# Two helices against a thioesterase-domain protein: what each edit does to the predicted interface

The target is a thioesterase domain-containing protein from Sphingomonadales.

Target sequence: MQAHSPAELPPAEQPDLAEQGWRRMHPEGLTGYDALLPVLLVRPGDPGRAEARVETGSHSLNVLGGFHGGYLASIGELVLFLPLFLHGKVSSQGAITVDFTIQFMAGGGAGSPLLVSIELLHETGRMAFLRGVMEQDGRRVAAFTGTMRKLGAAR

Starting binder, 68 residues: MEFDFSLDDADLEFFFDIAKNLLENFPDVDVEEAVKQMSRMFGVDEEELRKIFKMVKEYLRRRRRRRR

Here is the predicted structure of the unmutated complex.
Amino acid sequence: MQAHSPAELPPAEQPDLAEQGWRRMHPEGLTGYDALLPVLLVRPGDPGRAEARVETGSHSLNVLGGFHGGYLASIGELVLFLPLFLHGKVSSQGAITVDFTIQFMAGGGAGSPLLVSIELLHETGRMAFLRGVMEQDGRRVAAFTGTMRKLGAAR
Amino acid sequence: MEFDFSLDDADLEFFFDIAKNLLENFPDVDVEEAVKQMSRMFGVDEEELRKIFKMVKEYLRRRRRRRR
Repeated sequence: MQAHSPAELPPAEQPDLAEQGWRRMHPEGLTGYDALLPVLLVRPGDPGRAEARVETGSHSLNVLGGFHGGYLASIGELVLFLPLFLHGKVSSQGAITVDFTIQFMAGGGAGSPLLVSIELLHETGRMAFLRGVMEQDGRRVAAFTGTMRKLGAAR
Repeated sequence: MEFDFSLDDADLEFFFDIAKNLLENFPDVDVEEAVKQMSRMFGVDEEELRKIFKMVKEYLRRRRRRRR
């Protein structure tokens, strides 16, 4: 079976998504593990919140036709920092994940985008506590929590 | 004080807000490092982002003067 090209052709230009505030983003750049994941669309919410939208395809699925748990976990961990980054709460040095926990609630599938909502629950000078929910077609697929250590937060 | 951008208004607003929040929370942030990071993340030209940071710094400077 041949490998797909390094980049999927972009989804058809979707002007209504841009008008709704969605922007393409590669949180770690186009290097490393992020290069294995589909294009991430992000949108800032109220302070302390962020949203992500991920297009789905057959490569995201397990043998039963639902989402592979590792795929969901990879997306969840990848987007965990978004409320910090999009609202300027971390320096250019960023943050690292200290822990991450995900609960899988439904299988989901290809054909509809995965929507992720992330919320900063609490913040100290060095630490941030976040949670997120993943939904597809209005159904909850997974929920996760995580703790991040902010780098370069000292004054 | 006039800035020429190739970015559209929605992109300018998006990046302006990120840069503004960053500079307000971290006045001593390494702007060049932040520019390179944002350029990689969003695929936006570094020069455009440098102009945005300059515009934000001027905006923040003017805001401080009105408080004096």

Nothing here has been measured in a lab: the structures are predicted, and each effect is called from a structure prediction model's score for the interface.

## Helix 2 beside Ser92

Round 1 makes one edit to the starting design, which serves as the reference until something ranks above it. The edit is E33L, in the binder's helix 2. It ranks about level with the reference, which stays as it is. Glu33 hydrogen-bonds to the target's Ser92 and also rests against it. Leu33 keeps the resting contact but cannot make the hydrogen bond. The likely reading is that this hydrogen bond adds little to the predicted interface, since swapping it for a purely hydrophobic contact changes so little.

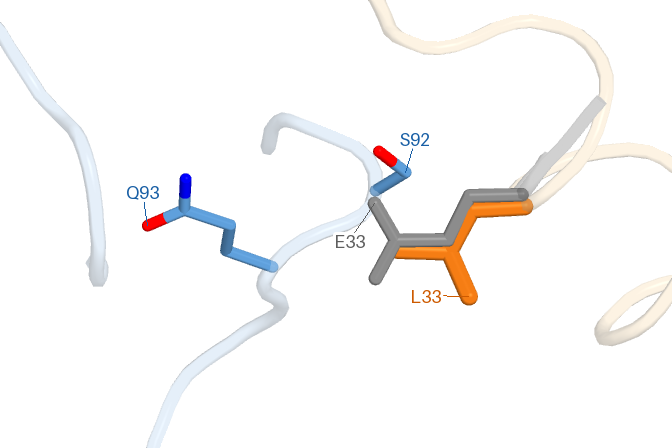
E33L beside the target's Ser92 and Gln93, with the old side chain in gray, the new one in orange and the target's residues in blue. Only one of the repeated predictions is pictured each time, with dashes for its possible hydrogen bonds; the description keeps to bonds found in a majority of the models.

## The inter-helix loop and the end of helix 2

Round 2 combines three edits: D11Y in helix 1, F26W in the loop between the helices, and F42D near the end of helix 2. The trio ranks far worse, so the reference stands. In the reference, Asp11 forms a salt bridge with the target's Arg23, Phe26 lies against Lys89, Val90 and Ser91, and Phe42 sits among Met25, Val42 and Phe85. The model offers no reliable pose for the variant, so there are no new contacts to compare. A charged Asp42 among those hydrophobic target side chains is a plausible problem, but the round cannot separate it from the other two edits.

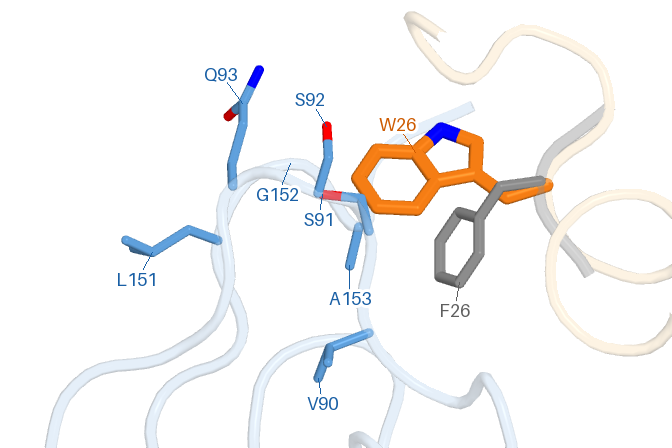
F26W, laid onto the earlier design's pose, near the target's Val90, Ser91, Ser92, Gln93, Leu151, Gly152 and Ala153.

Round 3 makes a single edit, G43R, in the loop just after helix 2. The variant is predicted to improve binding and becomes the reference. Gly43 has no steady contact with the target, whereas Arg43 lies against the target's His26. Nearby binder residues gain contacts too, all with the target's Glu28: Gln37 hydrogen-bonds to it, Arg40 forms a salt bridge with it, and Met41 touches it. Adding positive charge close to an acidic residue probably helps, although in this model it is Arg40, not Arg43, that pairs with Glu28.

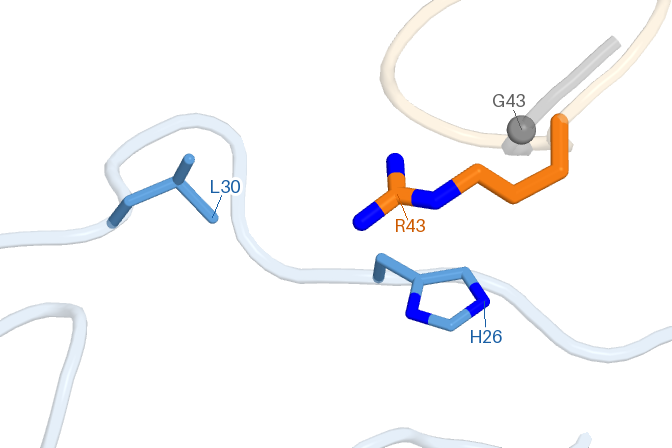
G43R near the target's His26 and Leu30.

Round 4 tries Q37F, in helix 2. By the model, it is about as likely to bind as the reference, so Gln37 is kept. Gln37 hydrogen-bonds to the target's Glu28 and rests on it; Phe37 turns to Leu30, Phe81 and Phe85 instead. Around it, Arg40 loses its salt bridge with Glu28 and leans on Gly29, while Met41 gives up its contacts with Glu28 and Phe85. Binder residues Val29 and Met38 pick up contacts with Ser92 and Phe85. Hydrophobic gains seem to offset the polar losses.

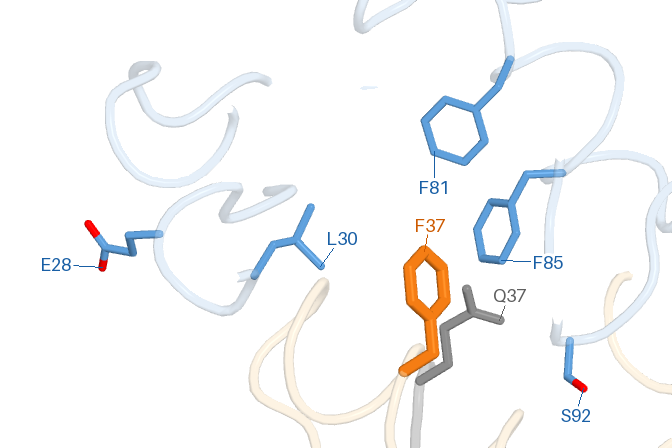
Q37F among the target's Glu28, Leu30, Phe81, Phe85 and Ser92.

Round 5 brings together F26L and D30P, both in the inter-helix loop, and F42T in helix 2. The combination is expected to be a much weaker binder, and the reference is unchanged. There, Phe26 covers the target's Lys89, Val90, Ser91 and Ala153, Asp30 only grazes Ser92, and Phe42 rests on Met25 and Phe85. No trustworthy pose comes back for the variant. Both Phe edits remove an aromatic ring, which may matter, but proline can also disturb the backbone, and nothing here tells the three apart.

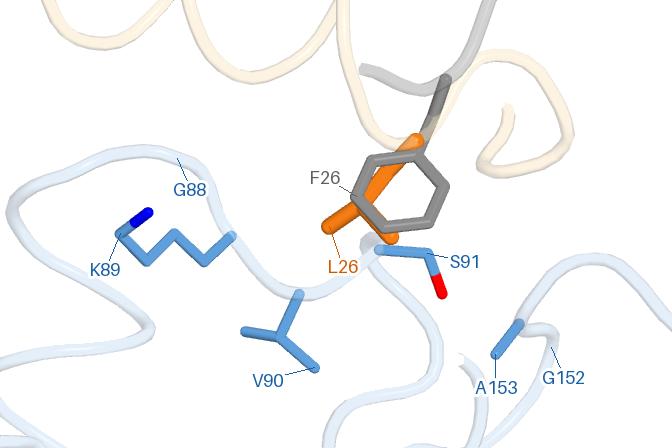
F26L, laid onto the earlier design's pose, near the target's Gly88, Lys89, Val90, Ser91, Gly152 and Ala153.

## The target-facing side of helix 1

Round 6 turns to helix 1 with L22T alone. It ranks far worse, and Leu22 stays. That is a large effect for a residue that makes only light contact with the target's Gly88, Val90 and Ser91; Thr22 keeps just a light touch on Gly88. Elsewhere, three binder contacts with the target's Glu28 disappear, from Gln37, Arg40 and Met41, while Arg43 gains a salt bridge to that same residue. The hydroxyl of threonine may suit this spot poorly, but the listed contacts do not account for so large a drop.

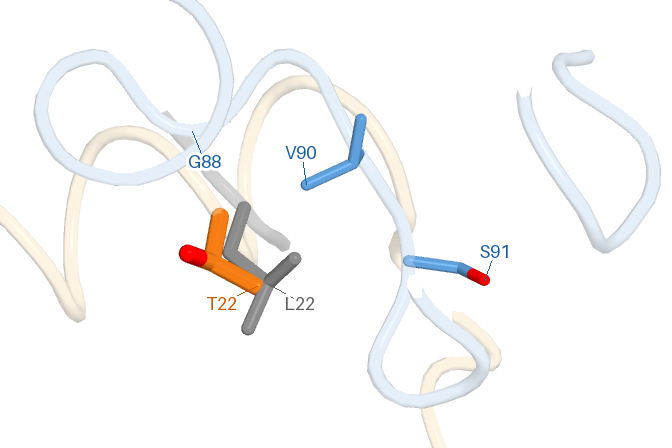
L22T near the target's Gly88, Val90 and Ser91.

Round 7 edits another helix 1 position, with F14R. This is predicted to impair binding severely, so Phe14 remains. In the reference, Phe14 sits against the target's Arg23, Pro44 and Leu86. The variant has no dependable pose. Arginine replaces an uncharged aromatic ring with a positive charge, next to a target residue that is itself positive, so repulsion is a reasonable suspicion.

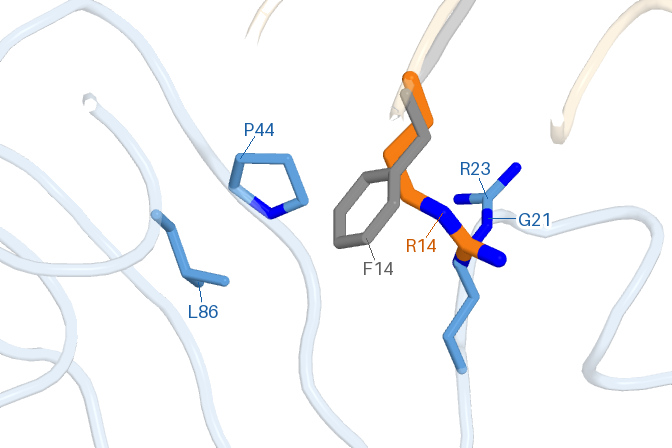
F14R, laid onto the earlier design's pose, near the target's Gly21, Arg23, Pro44 and Leu86.

Round 8 stays at the same position with F14Y, a far smaller change. It too underperforms in silico by a wide margin, and the reference keeps Phe14. Tyrosine retains the ring that lies against the target's Arg23, Pro44 and Leu86 and adds only a hydroxyl, yet the model again fails to settle on a pose. That suggests the site has little tolerance for an added polar group, even on an aromatic side chain.

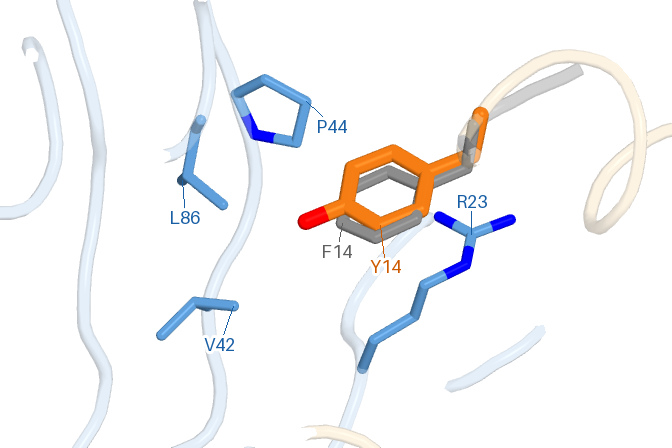
F14Y, laid onto the earlier design's pose, near the target's Arg23, Val42, Pro44 and Leu86.

Round 9 pairs L22T with N25E, one turn further along helix 1. The pair ranks far worse, and neither edit is carried forward. The side chain of Asn25 hydrogen-bonds to the backbone of the target's Gly88, next to Leu22's light contacts. Glu25 brings a negative charge in place of a neutral amide, but the variant's pose is too uncertain to show what becomes of the bond. Since L22T does as badly by itself, this round says little about N25E.

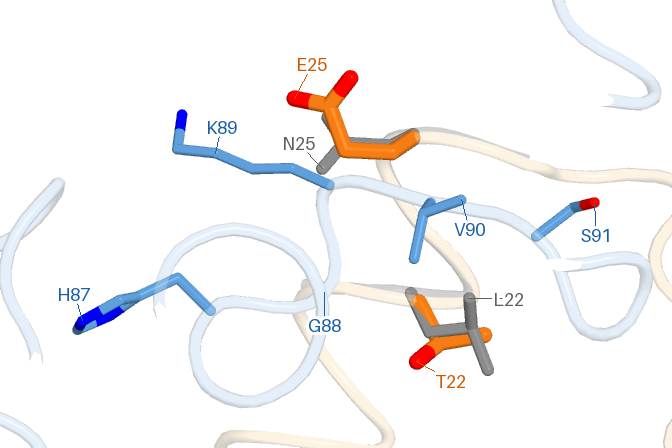
L22T and N25E, laid onto the earlier design's pose, near the target's His87, Gly88, Lys89, Val90 and Ser91.

Round 10 returns to position 14 with F14G. By the model, the variant is much less likely to bind, and the reference is untouched. Glycine has no side chain to place against the target's Arg23, Pro44 and Leu86, and the predicted pose is unreliable once more. Losing the hydrophobic surface of Phe14 is the simplest explanation.

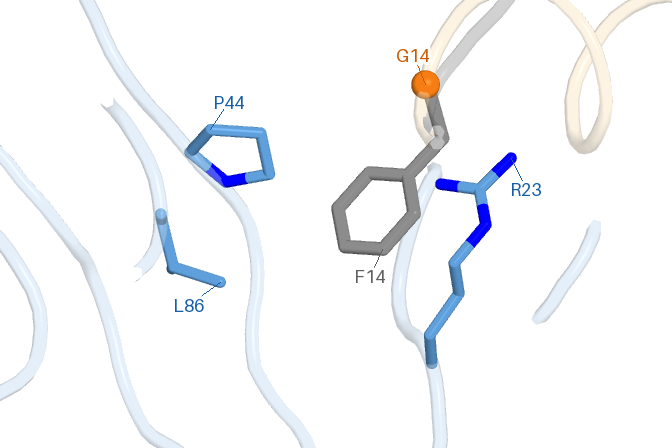
F14G, laid onto the earlier design's pose, near the target's Arg23, Pro44 and Leu86.

Round 11 joins L22Q in helix 1 to F42M in helix 2. Together they rank far worse, so both original residues stay. On contacts alone this is surprising. Gln22 gains a hydrogen bond to the backbone of the target's Val90, and Met42 still rests on Met25 and Phe85, as Phe42 does. Gln37 switches its hydrogen bond from Glu28 to the backbone of Ser92, and Arg40 and Met41 lose their contacts with Glu28. Those losses do not clearly explain the size of the drop, and the two edits cannot be judged separately.

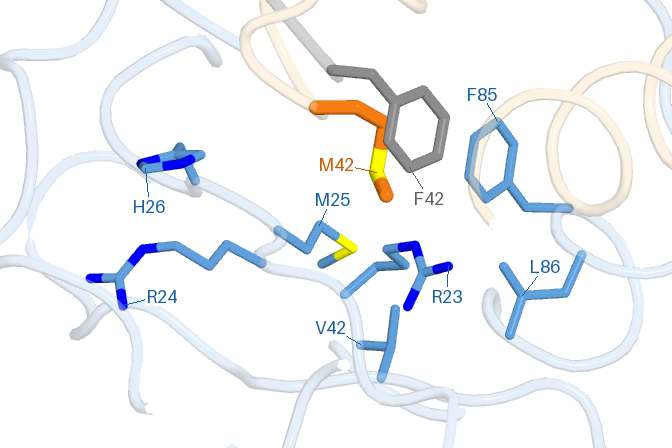
F42M near the target's Arg23, Arg24, Met25, His26, Val42, Phe85 and Leu86.

## The hydrophobic side of helix 2

Round 12 sets F26H in the loop alongside M38W and F42W in helix 2. The variant is expected to be a far weaker binder and is dropped. Phe26 and Phe42 hold the target contacts already described, while Met38 only brushes Phe85. No usable pose emerges. Two of the edits add bulk and the third makes an aromatic ring more polar; any of them could be at fault.

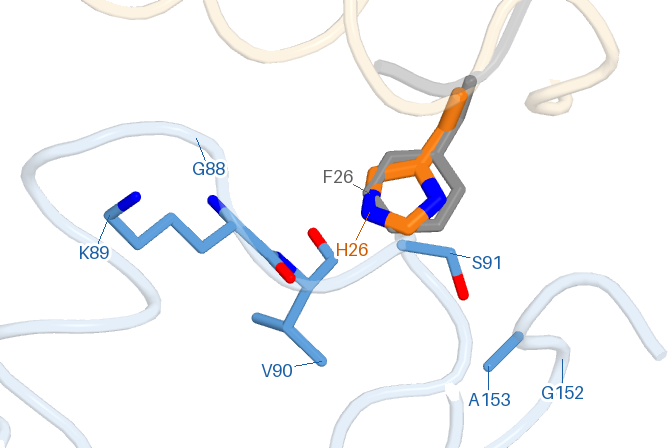
F26H, laid onto the earlier design's pose, near the target's Gly88, Lys89, Val90, Ser91, Gly152 and Ala153.

Round 13 combines D11W in helix 1 with Q37Y and M41L in helix 2. The result is level with the reference, which does not change. Trp11 rests on the target's Arg23, where Asp11 has a salt bridge. Tyr37 exchanges Glu28 for Leu30 and Phe85. Leu41 stays against Met25 and Phe85, adds Leu30, and keeps the backbone-to-backbone hydrogen bond with His26. Arg40 loses its salt bridge with Glu28. Hydrophobic contact appears to make up for the lost polar contacts, at least for the three edits taken together.

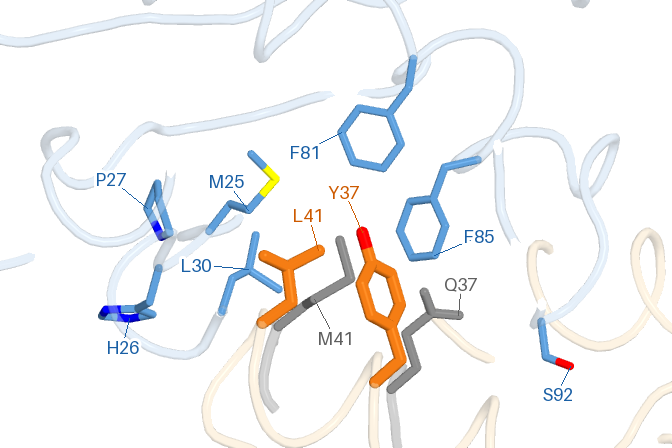
Q37Y and M41L among the target's Met25, His26, Pro27, Leu30, Phe81, Phe85 and Ser92.

Round 14 tests M41S on its own. It ranks far worse, and Met41 stays. Met41 lies against the target's Met25, Glu28 and Phe85, and its backbone bonds to that of His26. The variant has no pose worth interpreting. Serine is small and polar, so it probably gives up most of the hydrophobic contact that leucine is able to keep in round 13.

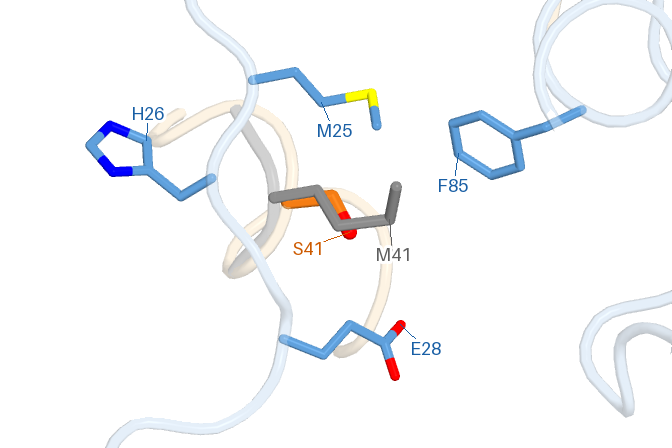
M41S, laid onto the earlier design's pose, near the target's Met25, His26, Glu28 and Phe85.

## Helix 1 again, and the start of helix 2

Round 15 changes three helix 1 residues at once: F14I, I18Q and N21E. The set is predicted to impair binding badly, and the reference holds. Phe14 has its usual place against Arg23, Pro44 and Leu86 of the target, Ile18 also rests on Leu86, and Asn21 on His87. The model finds no convincing pose for the variant. Ile14 is hydrophobic but not aromatic, and Gln18 puts a polar group beside a leucine; the blame cannot be divided.

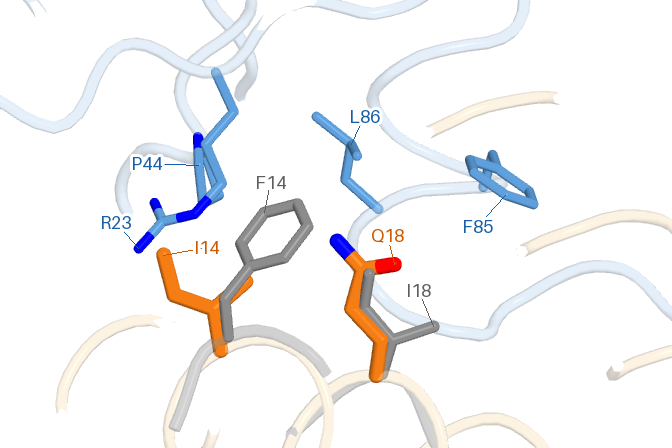
F14I and I18Q, laid onto the earlier design's pose, near the target's Arg23, Pro44, Phe85 and Leu86.

Round 16 edits two neighbors in helix 2, E33A and A34M. The pair outperforms the reference in silico and replaces it. Contact with the target's Ser92 passes from one residue to the next: Ala33 hardly meets it, while Met34 now rests on it. Three other binder residues gain contacts, Asp11 with Arg23, Leu22 with Gly88 and Met38 with Phe85, and Arg40 loses its salt bridge with Glu28. Methionine's longer hydrophobic side chain may be what helps, but the edits are not tested apart.

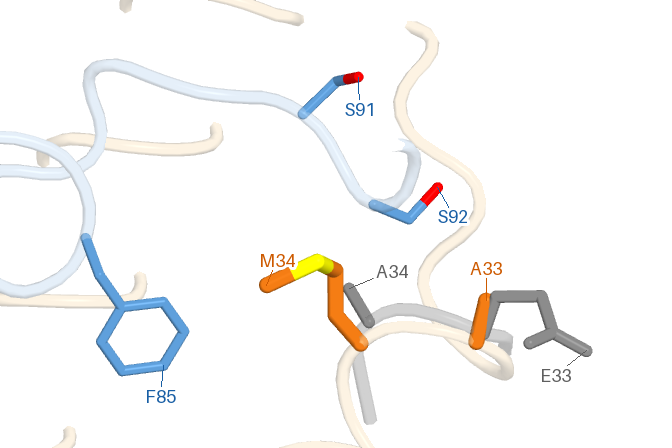
E33A and A34M near the target's Phe85, Ser91 and Ser92.

Round 17 combines A10G and L22V in helix 1 with F26Y in the inter-helix loop. The trio ranks better and becomes the reference. Gly10 keeps the hydrogen bond that residue 10's backbone makes to the target's Arg23, and Val22 still rests on Gly88. Tyr26 stays against Lys89, Val90 and Ser91, loses Ala153, and gains a side-chain hydrogen bond to the backbone of Lys89. Asn21 also reaches Gly88. The new hydrogen bond is the clearest gain, though the improvement belongs to the three edits jointly.

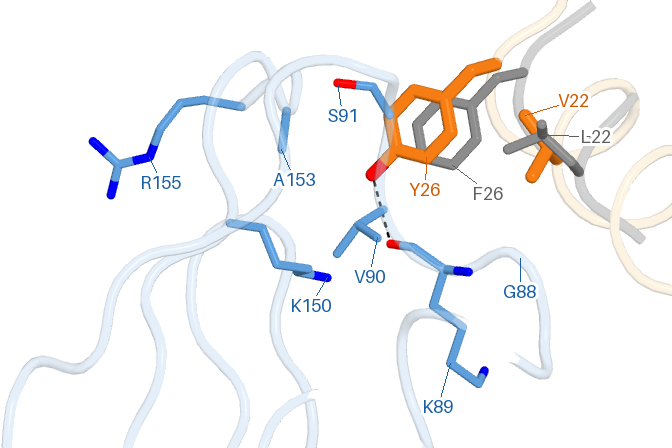
L22V and F26Y near the target's Gly88, Lys89, Val90, Ser91, Lys150, Ala153 and Arg155.

This is the best design overall. It carries G43R, E33A, A34M, A10G, L22V and F26Y, and it ranks far better than the starting design, with a confidently predicted interface.

Final binder: MEFDFSLDDGDLEFFFDIAKNVLENYPDVDVEAMVKQMSRMFRVDEEELRKIFKMVKEYLRRRRRRRR

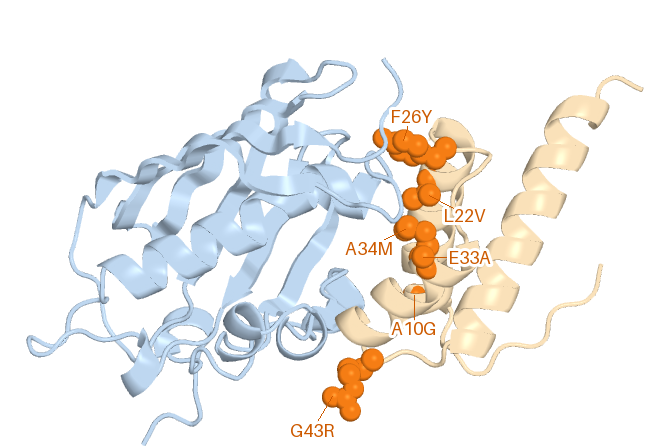
The whole final complex, with the target in pale blue, the binder in pale orange and the side chains that differ from the start as orange spheres.

## What this target wants from a binder

The predictions favor a hydrophobic core with polar contacts around it. Position 14 is the strictest: it wants phenylalanine against the target's Arg23, Pro44 and Leu86. Arginine, tyrosine and glycine each fail there alone, and isoleucine fails in company.

Position 41 wants a sizeable hydrophobic side chain facing Met25 and Phe85. Serine alone ranks far worse, while leucine sits in a combination that holds level. Position 22 also favors a hydrophobic residue near Gly88: leucine and valine both appear in well-ranked designs, threonine fails alone, and glutamine fails alongside another edit.

At position 26, only phenylalanine and tyrosine appear in designs that rank well, lying against Lys89, Val90 and Ser91. At position 42, phenylalanine is the safe choice beside Met25 and Phe85. The alternatives at both positions were only tried in groups, so these preferences are less certain.

Arginine at position 43 is favored on its own evidence, and in the final model it forms a salt bridge with the target's Glu28. Methionine at position 34, resting on Ser92, looks useful but arrives together with E33A.

Positions 33 and 37 are more forgiving. Leucine at 33 and phenylalanine at 37 each hold level alone, so polar contacts there seem replaceable. Asp11, Ile18, Asn21, Asn25 and Met38 all touch the target in the final model, but no edit isolates their worth; keeping them is the cautious choice.

What to avoid, above all, is adding polarity or charge at position 14, or shrinking the side chain there or at position 41. It also pays not to judge an edit by its contacts alone: L22T disturbs few of them and still ranks far worse.